Student: How does a nanobody grip a stretch of β-sheet where greasy and aromatic side chains lie among polar and charged ones? The target is a DUF3224 domain-containing protein from Saccharophagus degradans: MQIKGTFNVSQWQETTHVEAPRKMSSAKVQYQLAGDIEGVTDIVYAMCYLSESQAVFQGVHQVSAIINGKKGTFAMLENGEFIAPATSGTWQIVKGSGTEELTNIAGEGTFKAEHGGEMKYELNIRV

The starting nanobody, numbered sequentially along its chain, is: QVQLQESGGGLVQTGGSLRLSCKASGRTSRIKVNAWSRQAPGKQREFVASIRKSFGIAYYSGSVKGRFTVSRDNAKETVYLQMNDLKPEDSAVYYCAAREDDNYDPGSNNYEYWGRGTQVTVSS

Computed backbone of the complex, before any changes:
């Protein structure tokens, strides 16, 4: 089934590990999820900045959510890129990571945001 | 070491639009996050919007979300606040702000540099 919504940053804590020649950092990030997913995701990112306007990143999510009235948690893997003014990437639900009413959750999708705009997601899931 | 100057304030009718600008000068290369806050007479300064230089990730207070858009022009070292569908309760002095540290709670007013402010007045 297709699910859609938005997300907003509620926390961002970044640590630089390599300053040069390309900045590499990790970040502890939290998003609030709205729309078809109602909940919170906690993420650890690894990021490499190619310039002030370009970066690549990967993240691991722990999502705590209600989807279609079913409550539980699951993990996602994220791959993404920032190419100003846009950020985009993919989310892949880790098979076997679901708990409670989401035990069998599986699926994948995309997210995107433009500079200063709303951050949006779109997933195809099985519960 | 960073100087911020707002412009673009003025008088506008309910439902109208304004665009604020914030020009940064000095040692601007170290800025990681920009923000807008506002203060109405007799009230505490309240957060409006922030934008992270990397990724362009923005955060908005609930009172302005969907009506206001923050953006940044890196080449001009200028931050904008596009304000649409203005209401009388949006009347305030609007301040721009900046910080060099990108460890932040979006929605806080914890910024290192502040502008002098620009007045926005929304009439009925």
């Amino acid at each position: 089934m297709q699910i859609k919504g938005t997300f907003n940053v509620s926390q961002w804590q970044e640590t630089t590990h390599v300053e040069a020649p390309r900045k590499m950092s990790s970040a502890k990030v939290q998003y609030q999820l709205a729309g078809d997913i109602e909940g919170v995701t906690d993420i650890v990112y690894a990021m490499c900045y190619l310039s002030e306007s370009q970066a690549v990143f990967q993240g691991v999510h722990q999502v705590s959510a209600i989807i279609n009235g079913k409550k539980g948690t699951f993990a996602m893997l994220e791959n993404g890129e920032f190419i100003a003014p846009a950020t985009s990437g993919t989310w892949q639900i880790v098979k076997g990571s679901g708990t409670e009413e989401l035990t069998n959750i599986a699926g994948e999708g995309t997210f995107k945001a433009e500079h200063g705009g709303e951050m949006k997601y779109e997933l195809n899931i099985r519960v | 070491q960073v100087q911020l100057q707002e412009s673009g304030g003025g008088l506008v009718q309910t439902g109208g639009s304004l665009r604020l600008s914030c020009k940064a000068s000095g040692r601007t290369s170290r800025i990681k996050v920009n923000a807008w806050s506002r203060q109405a007479p007799g009230k505490q300064r309240e957060f409006v919007a922030s934008i992270r230089k990397s990724f362009g990730i923005a955060y908005y207070s609930g009172s302005v979300k969907g009506r206001f858009t923050v953006s940044r022009d890196n080449a001009k070292e200028t931050v904008y606040l596009q304000m649409n569908d203005l209401k009388p309760e949006d009347s305030a002095v609007y301040y721009c702000a900046a910080r060099e540290d990108d460890n932040y709670d979006p929605g806080s007013n914890n910024y290192e540099y502040w502008g002098r402010g620009t007045q926005v007045t929304v009439s009925s």

Tutor: It must cover nonpolar surface without stranding polar groups, here mostly using CDR2 and CDR3. All the structures and outcomes we discuss are computed, and none has been measured.

Student: Would R52M, in CDR2, make the binder better?

Tutor: Probably, yes. Arg52 packs on the target's Trp12, forms a salt bridge with Glu14 and hydrogen-bonds to Tyr49. Methionine keeps only the packing, and the binder's Lys53 and Phe55 also lose contacts. Perhaps an uncharged chain is easier to bury beside tryptophan. This becomes the working design.

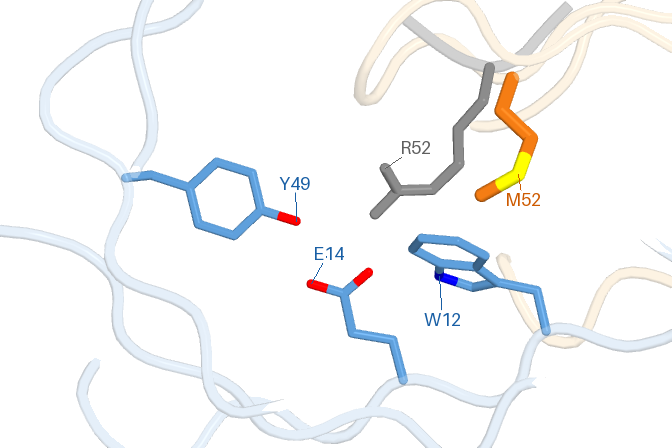
R52M beside target Trp12, Glu14 and Tyr49, with the old side chain gray, the new one orange and the target's residues blue. Throughout, dashed lines are the polar contacts of just the one model drawn; the description keeps to bonds found in a majority of the models.

Student: Is binding preserved with F55S, in the same loop?

Tutor: No, it is predicted to fall sharply. Phe55 nestles among the target's Trp12, Met47, Tyr49, Ala55 and Phe82. With serine, no reliable pose emerges, probably because a small polar group leaves that hydrophobic patch uncovered.

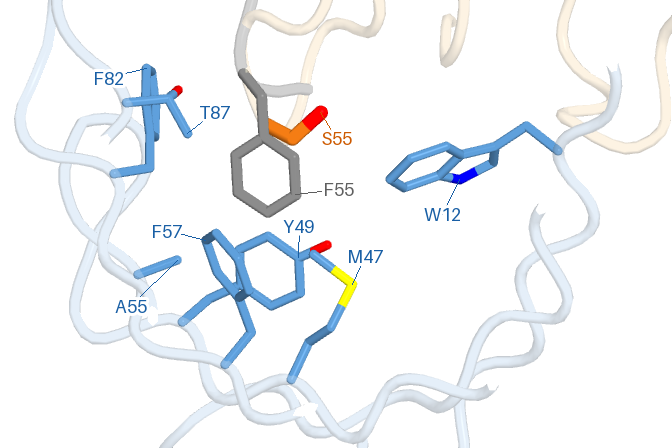
F55S with target Trp12, Met47, Tyr49 and Phe82.

Student: Is Y104N, in CDR3, harmful or helpful?

Tutor: Very harmful, the predictions say. Tyr104 lies against the target's Trp12 and pairs with it backbone to backbone. The asparagine mutant has no convincing placement, suggesting that the backbone bond needs a ring's support.

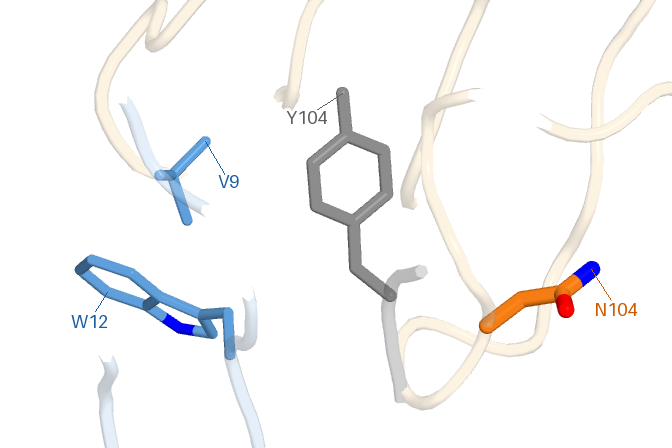
Y104N, laid onto the earlier design's pose, with target Val9 and Trp12.

Student: What happens when the binder carries S54G, in CDR2?

Tutor: Binding probably deteriorates badly. Ser54 only grazes the target's Tyr49, yet glycine leaves the pose uncertain. So small a contact cannot explain that, though glycine may loosen the loop.

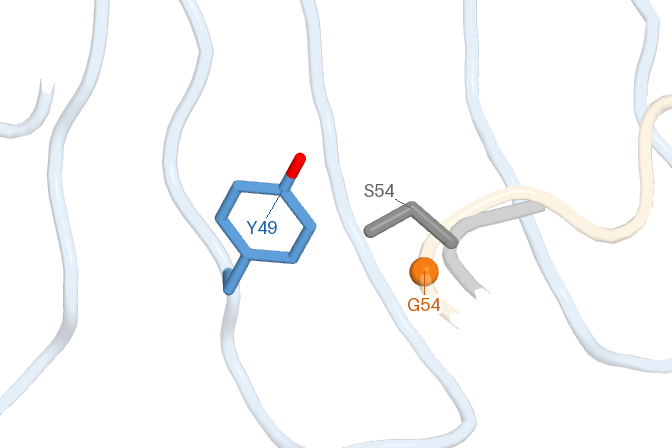
S54G, laid onto the earlier design's pose, with target Tyr49.

Student: How does S54F rank against the working design?

Tutor: The mutant is predicted to bind more strongly. Where serine hardly reaches Tyr49, phenylalanine lies against the target's Tyr49, Glu52, Ala55 and Phe82, although the binder's Phe55 gives up Ala55. The ring seems to cover unused surface, and it joins Met52 in the working design.

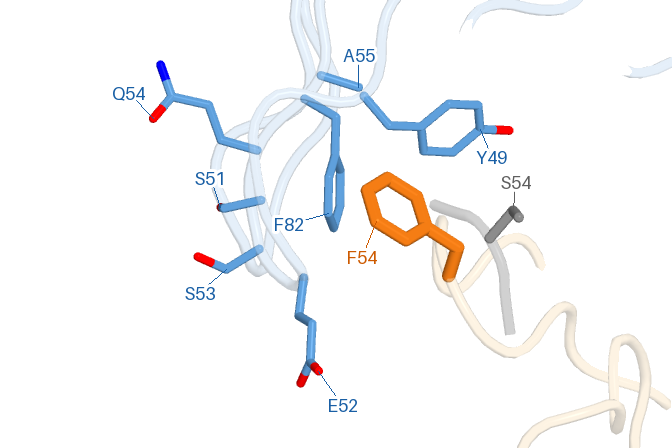
S54F with target Tyr49, Glu52, Ala55 and Phe82.

Student: Would I57Y, also in CDR2, improve the binder?

Tutor: Probably not; it looks worse. Ile57 rests on the target's Val9, Trp12 and Met119. Tyrosine keeps these and adds Tyr31, Thr87 and Ala113, but touching more need not mean fitting better. Its bulk or hydroxyl may be awkward here.

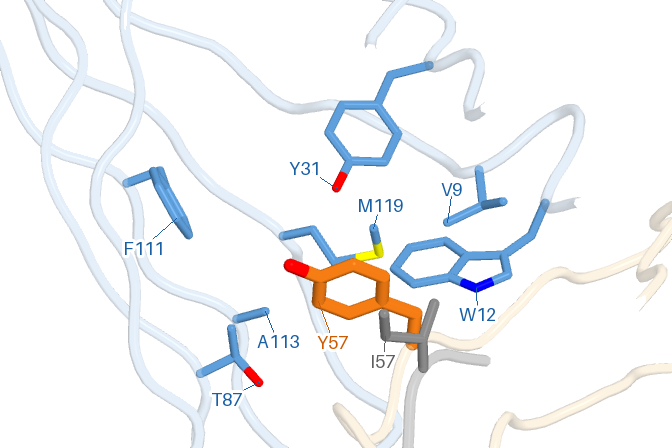
I57Y with target Val9, Trp12, Tyr31, Thr87, Ala113 and Met119.

Student: Does binding hold up with F54T?

Tutor: No, it is expected to weaken. Threonine keeps the target's Tyr49 but loses Glu52, Ala55 and Phe82, apparently too short to span them.

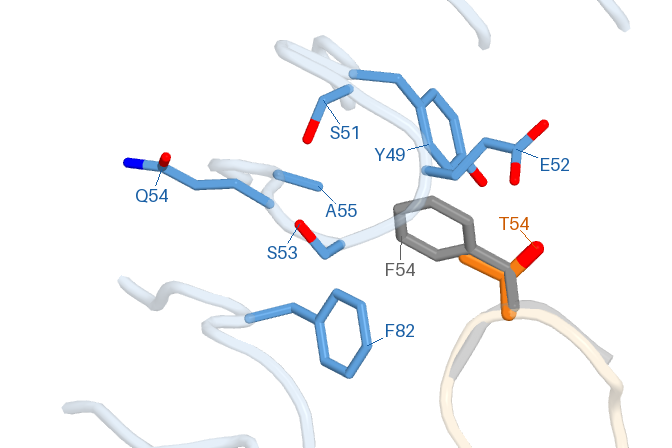
F54T with target Tyr49, Glu52, Ala55 and Phe82.

Student: Does Y59D, in CDR2, help or hurt?

Tutor: It is predicted to hurt. Tyr59 just brushes the target's Val9, and aspartate finds no lasting partner. The binder's Phe54 leaves target Ala55, while its Lys53 regains a salt bridge to Glu52 and its Phe55 regains contacts with Phe57 and Thr87. These mixed shifts offer no clear cause.

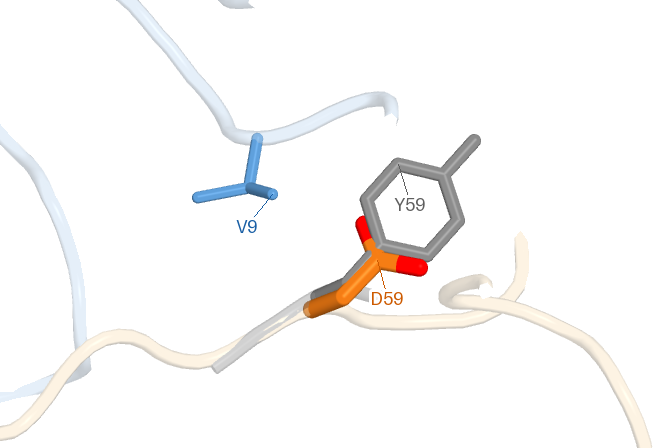
Y59D near target Val9.

Student: What happens with P106I, in CDR3?

Tutor: Binding probably stays level. Isoleucine keeps proline's contacts with the target's Val9 and Ser10 and adds Gln11, while the binder's Asn103 gains a hydrogen bond to the Glu14 backbone. Either nonpolar residue seems adequate, and proline stays.

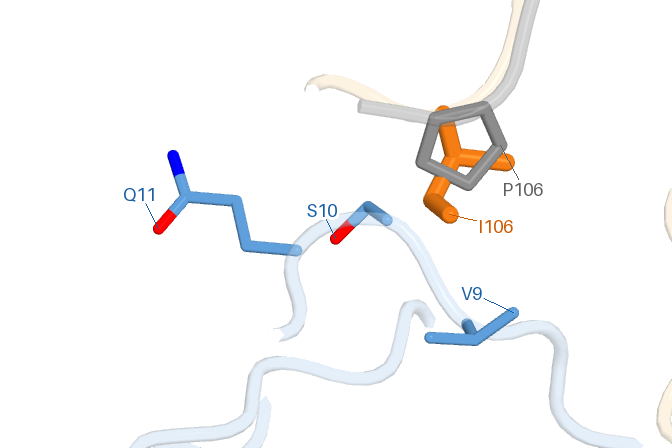
P106I with target Val9, Ser10 and Gln11.

Student: Which binds more strongly, F54P or the working design?

Tutor: The working design, by a wide predicted margin. Proline removes the ring that covers the target's Tyr49, Glu52, Ala55 and Phe82, and no trustworthy pose remains. Its constrained backbone may also distort CDR2.

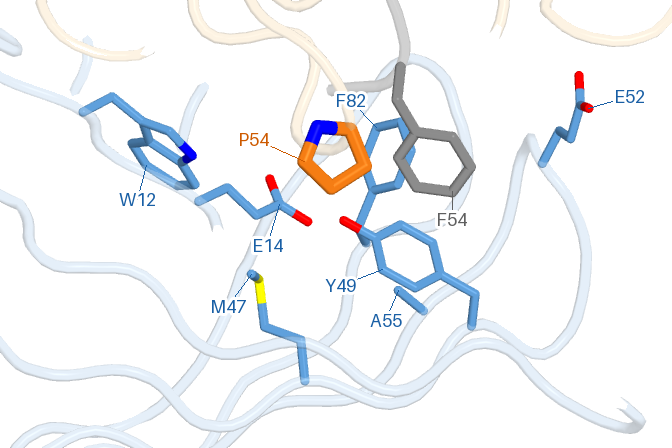
F54P with target residues including Tyr49, Glu52, Ala55 and Phe82.

Student: Would K32T, in CDR1, make a better binder?

Tutor: Probably not; it looks unchanged. Lys32 sits near the target's Lys23, another positive charge, while threonine makes no consistent contact. Any repulsion seems unimportant, perhaps because water screens it. Lysine stays.

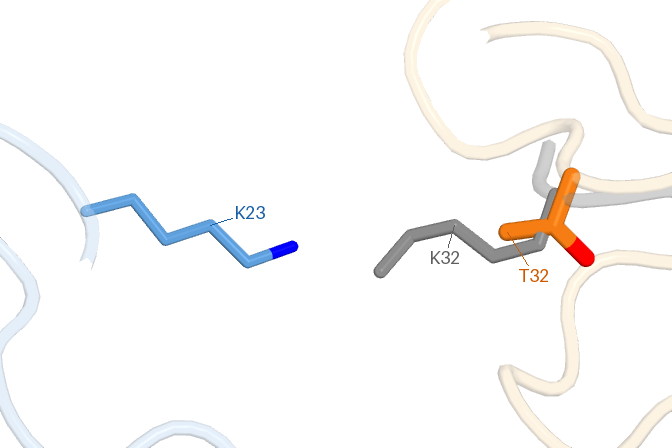
K32T near target Lys23.

Student: Is binding preserved with F54Y?

Tutor: No, a large loss is predicted. Tyrosine still meets the target's Tyr49, Glu52 and Phe82, but loses Ala55. The binder's Lys53 and Phe55 recover the same contacts as with Y59D, without rescuing it. The added hydroxyl may lack room or a partner, displacing the ring.

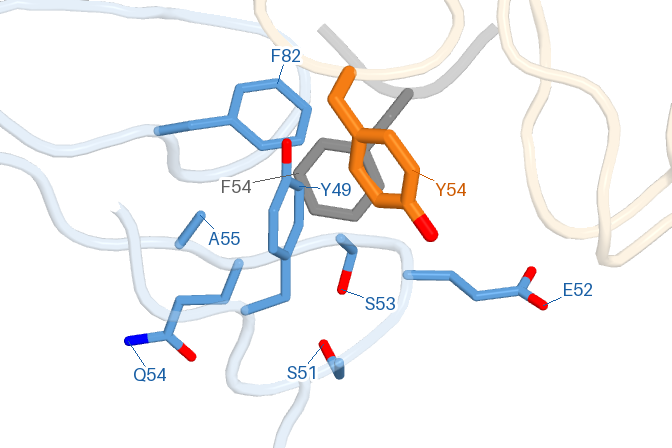
F54Y with target Tyr49, Glu52, Ala55 and Phe82.

Student: Is N103H, in CDR3, helpful or harmful?

Tutor: Harmful, by the predictions. Both residues lean on the target's Gln13, and the binder's Phe54 even picks up target Gln54. The contacts leave this loss unexplained.

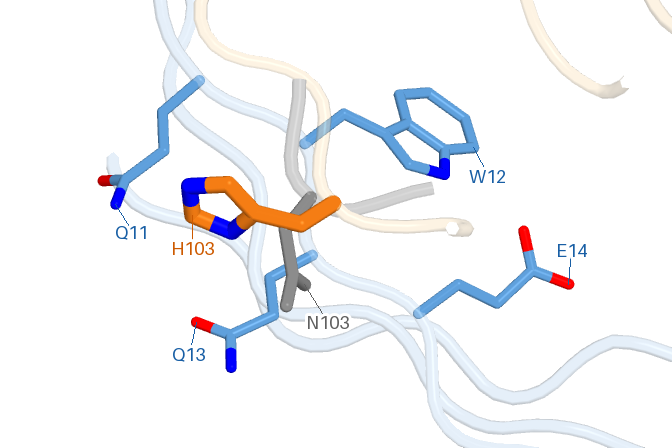
N103H with target Gln11, Trp12, Gln13 and Glu14.

Student: What does Y104F do to binding?

Tutor: It probably weakens it. In the working design, Tyr104 now reaches the target's Val9 as well as Trp12. Phenylalanine keeps the Trp12 packing and backbone bond but loses Val9. The binder's Asn103 gains a bond to the Glu14 backbone, yet the shorter reach seems to matter more.

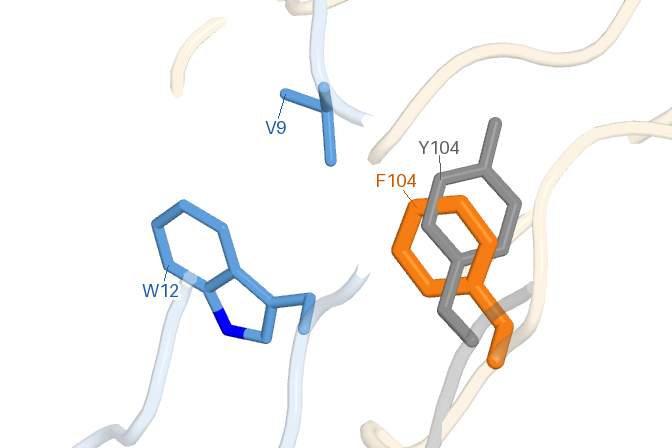
Y104F with target Val9 and Trp12.

Student: How does Y104E rank against the working design?

Tutor: Far below it in predicted binding, with no dependable pose. Glutamate replaces the ring lying on the target's Val9 and Trp12 with a charge, which is probably costly to bury there.

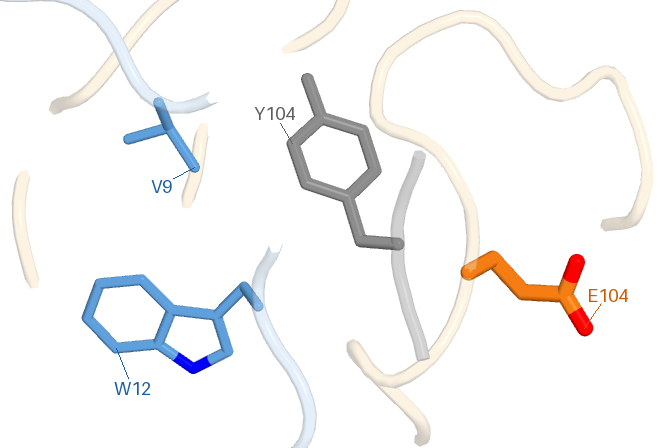
Y104E with target Val9 and Trp12.

Student: Would F54A improve things?

Tutor: Probably not; it looks worse. Alanine scarcely reaches the target's Tyr49 and loses Glu52, Ala55 and Phe82. It does keep a pose, so the problems with glycine and proline may involve the backbone.

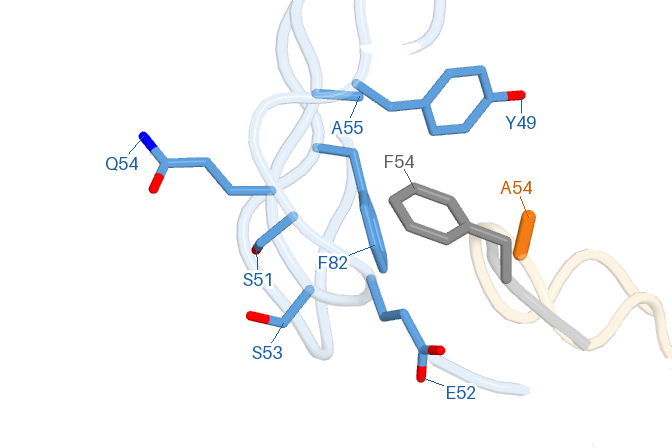
F54A with target Tyr49, Glu52, Ala55 and Phe82.

Student: Does binding survive Y104W?

Tutor: It is predicted to survive and improve. Tryptophan keeps the packing on the target's Val9 and Trp12 and the backbone bond, while the binder's Phe54 gains target Gln54. The broader ring may cover the same partners more fully. Trp104 enters the working design.

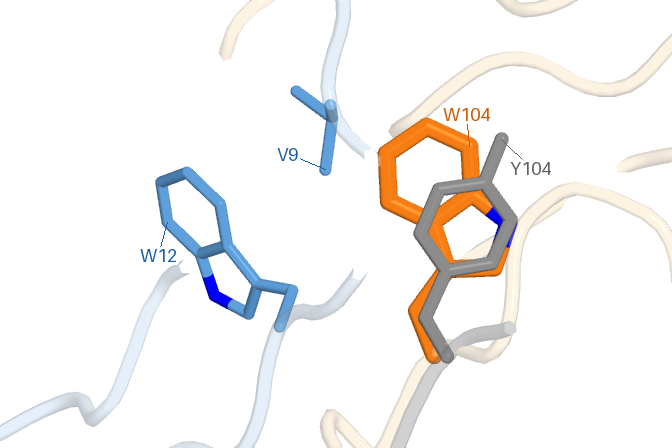
Y104W with target Val9 and Trp12.

Student: Is F55M harmful or helpful?

Tutor: It is computed to be very harmful. Methionine keeps the target's Trp12, Met47 and Phe82 and adds Phe57 and a backbone hydrogen bond with Thr87, but loses Tyr49. The binder's Ile51 leaves target His115, its Phe54 leaves Gln54 and Ala55, and its Glu77 nears the like-charged Glu52. A flexible chain may not seat the loop as a flat ring does.

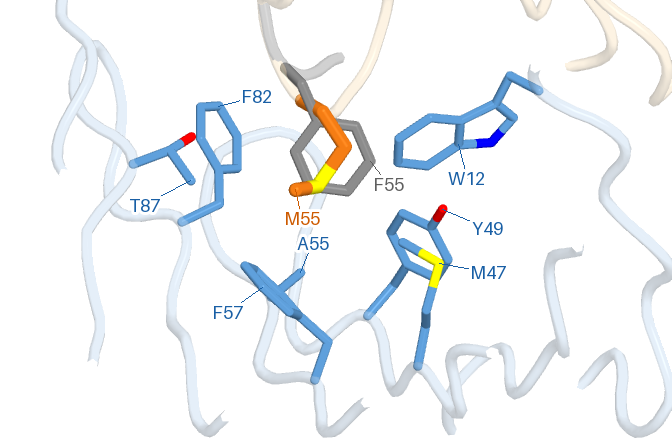
F55M with target Trp12, Met47, Tyr49, Phe57, Phe82 and Thr87.

Student: Which design comes out best overall?

Tutor: The one carrying R52M, S54F and Y104W. It is predicted to bind far better than the start, with moderate confidence in its interface: QVQLQESGGGLVQTGGSLRLSCKASGRTSRIKVNAWSRQAPGKQREFVASIMKFFGIAYYSGSVKGRFTVSRDNAKETVYLQMNDLKPEDSAVYYCAAREDDNWDPGSNNYEYWGRGTQVTVSS

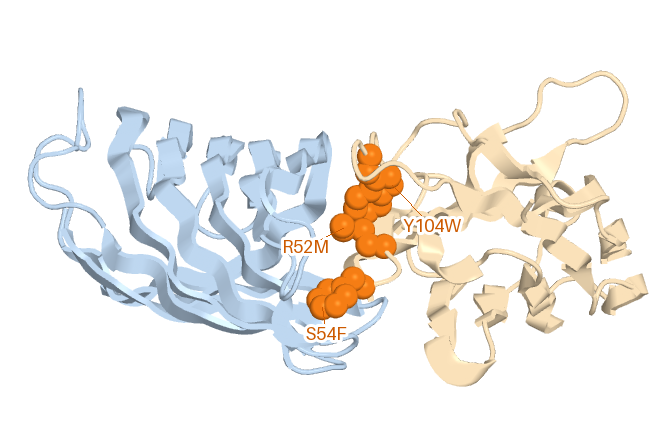
The final complex, with the target pale blue, the binder pale orange and side chains that differ from the start as orange spheres.

Student: So what does this target want from a binder?

Tutor: The predictions favor hydrophobic cover around the target's Trp12, Tyr49 and Phe82. In CDR2, that means phenylalanine at both 54 and 55, methionine over arginine at 52, and isoleucine over tyrosine at 57. In CDR3, position 104 prefers a large aromatic spanning target Val9 and Trp12, with tryptophan the best tried. Hydrogen bonds to the backbone of target Trp12, Glu14, His115 and Gly116 frame this packing.

Binder positions 32 and 106 tolerate the replacements tried. The predictions argue against small residues, proline or tyrosine at 54, serine or methionine at 55, asparagine, glutamate or phenylalanine at 104, aspartate at 59 and histidine at 103. Here they reward well-fitted nonpolar side chains more than extra contacts or salt bridges.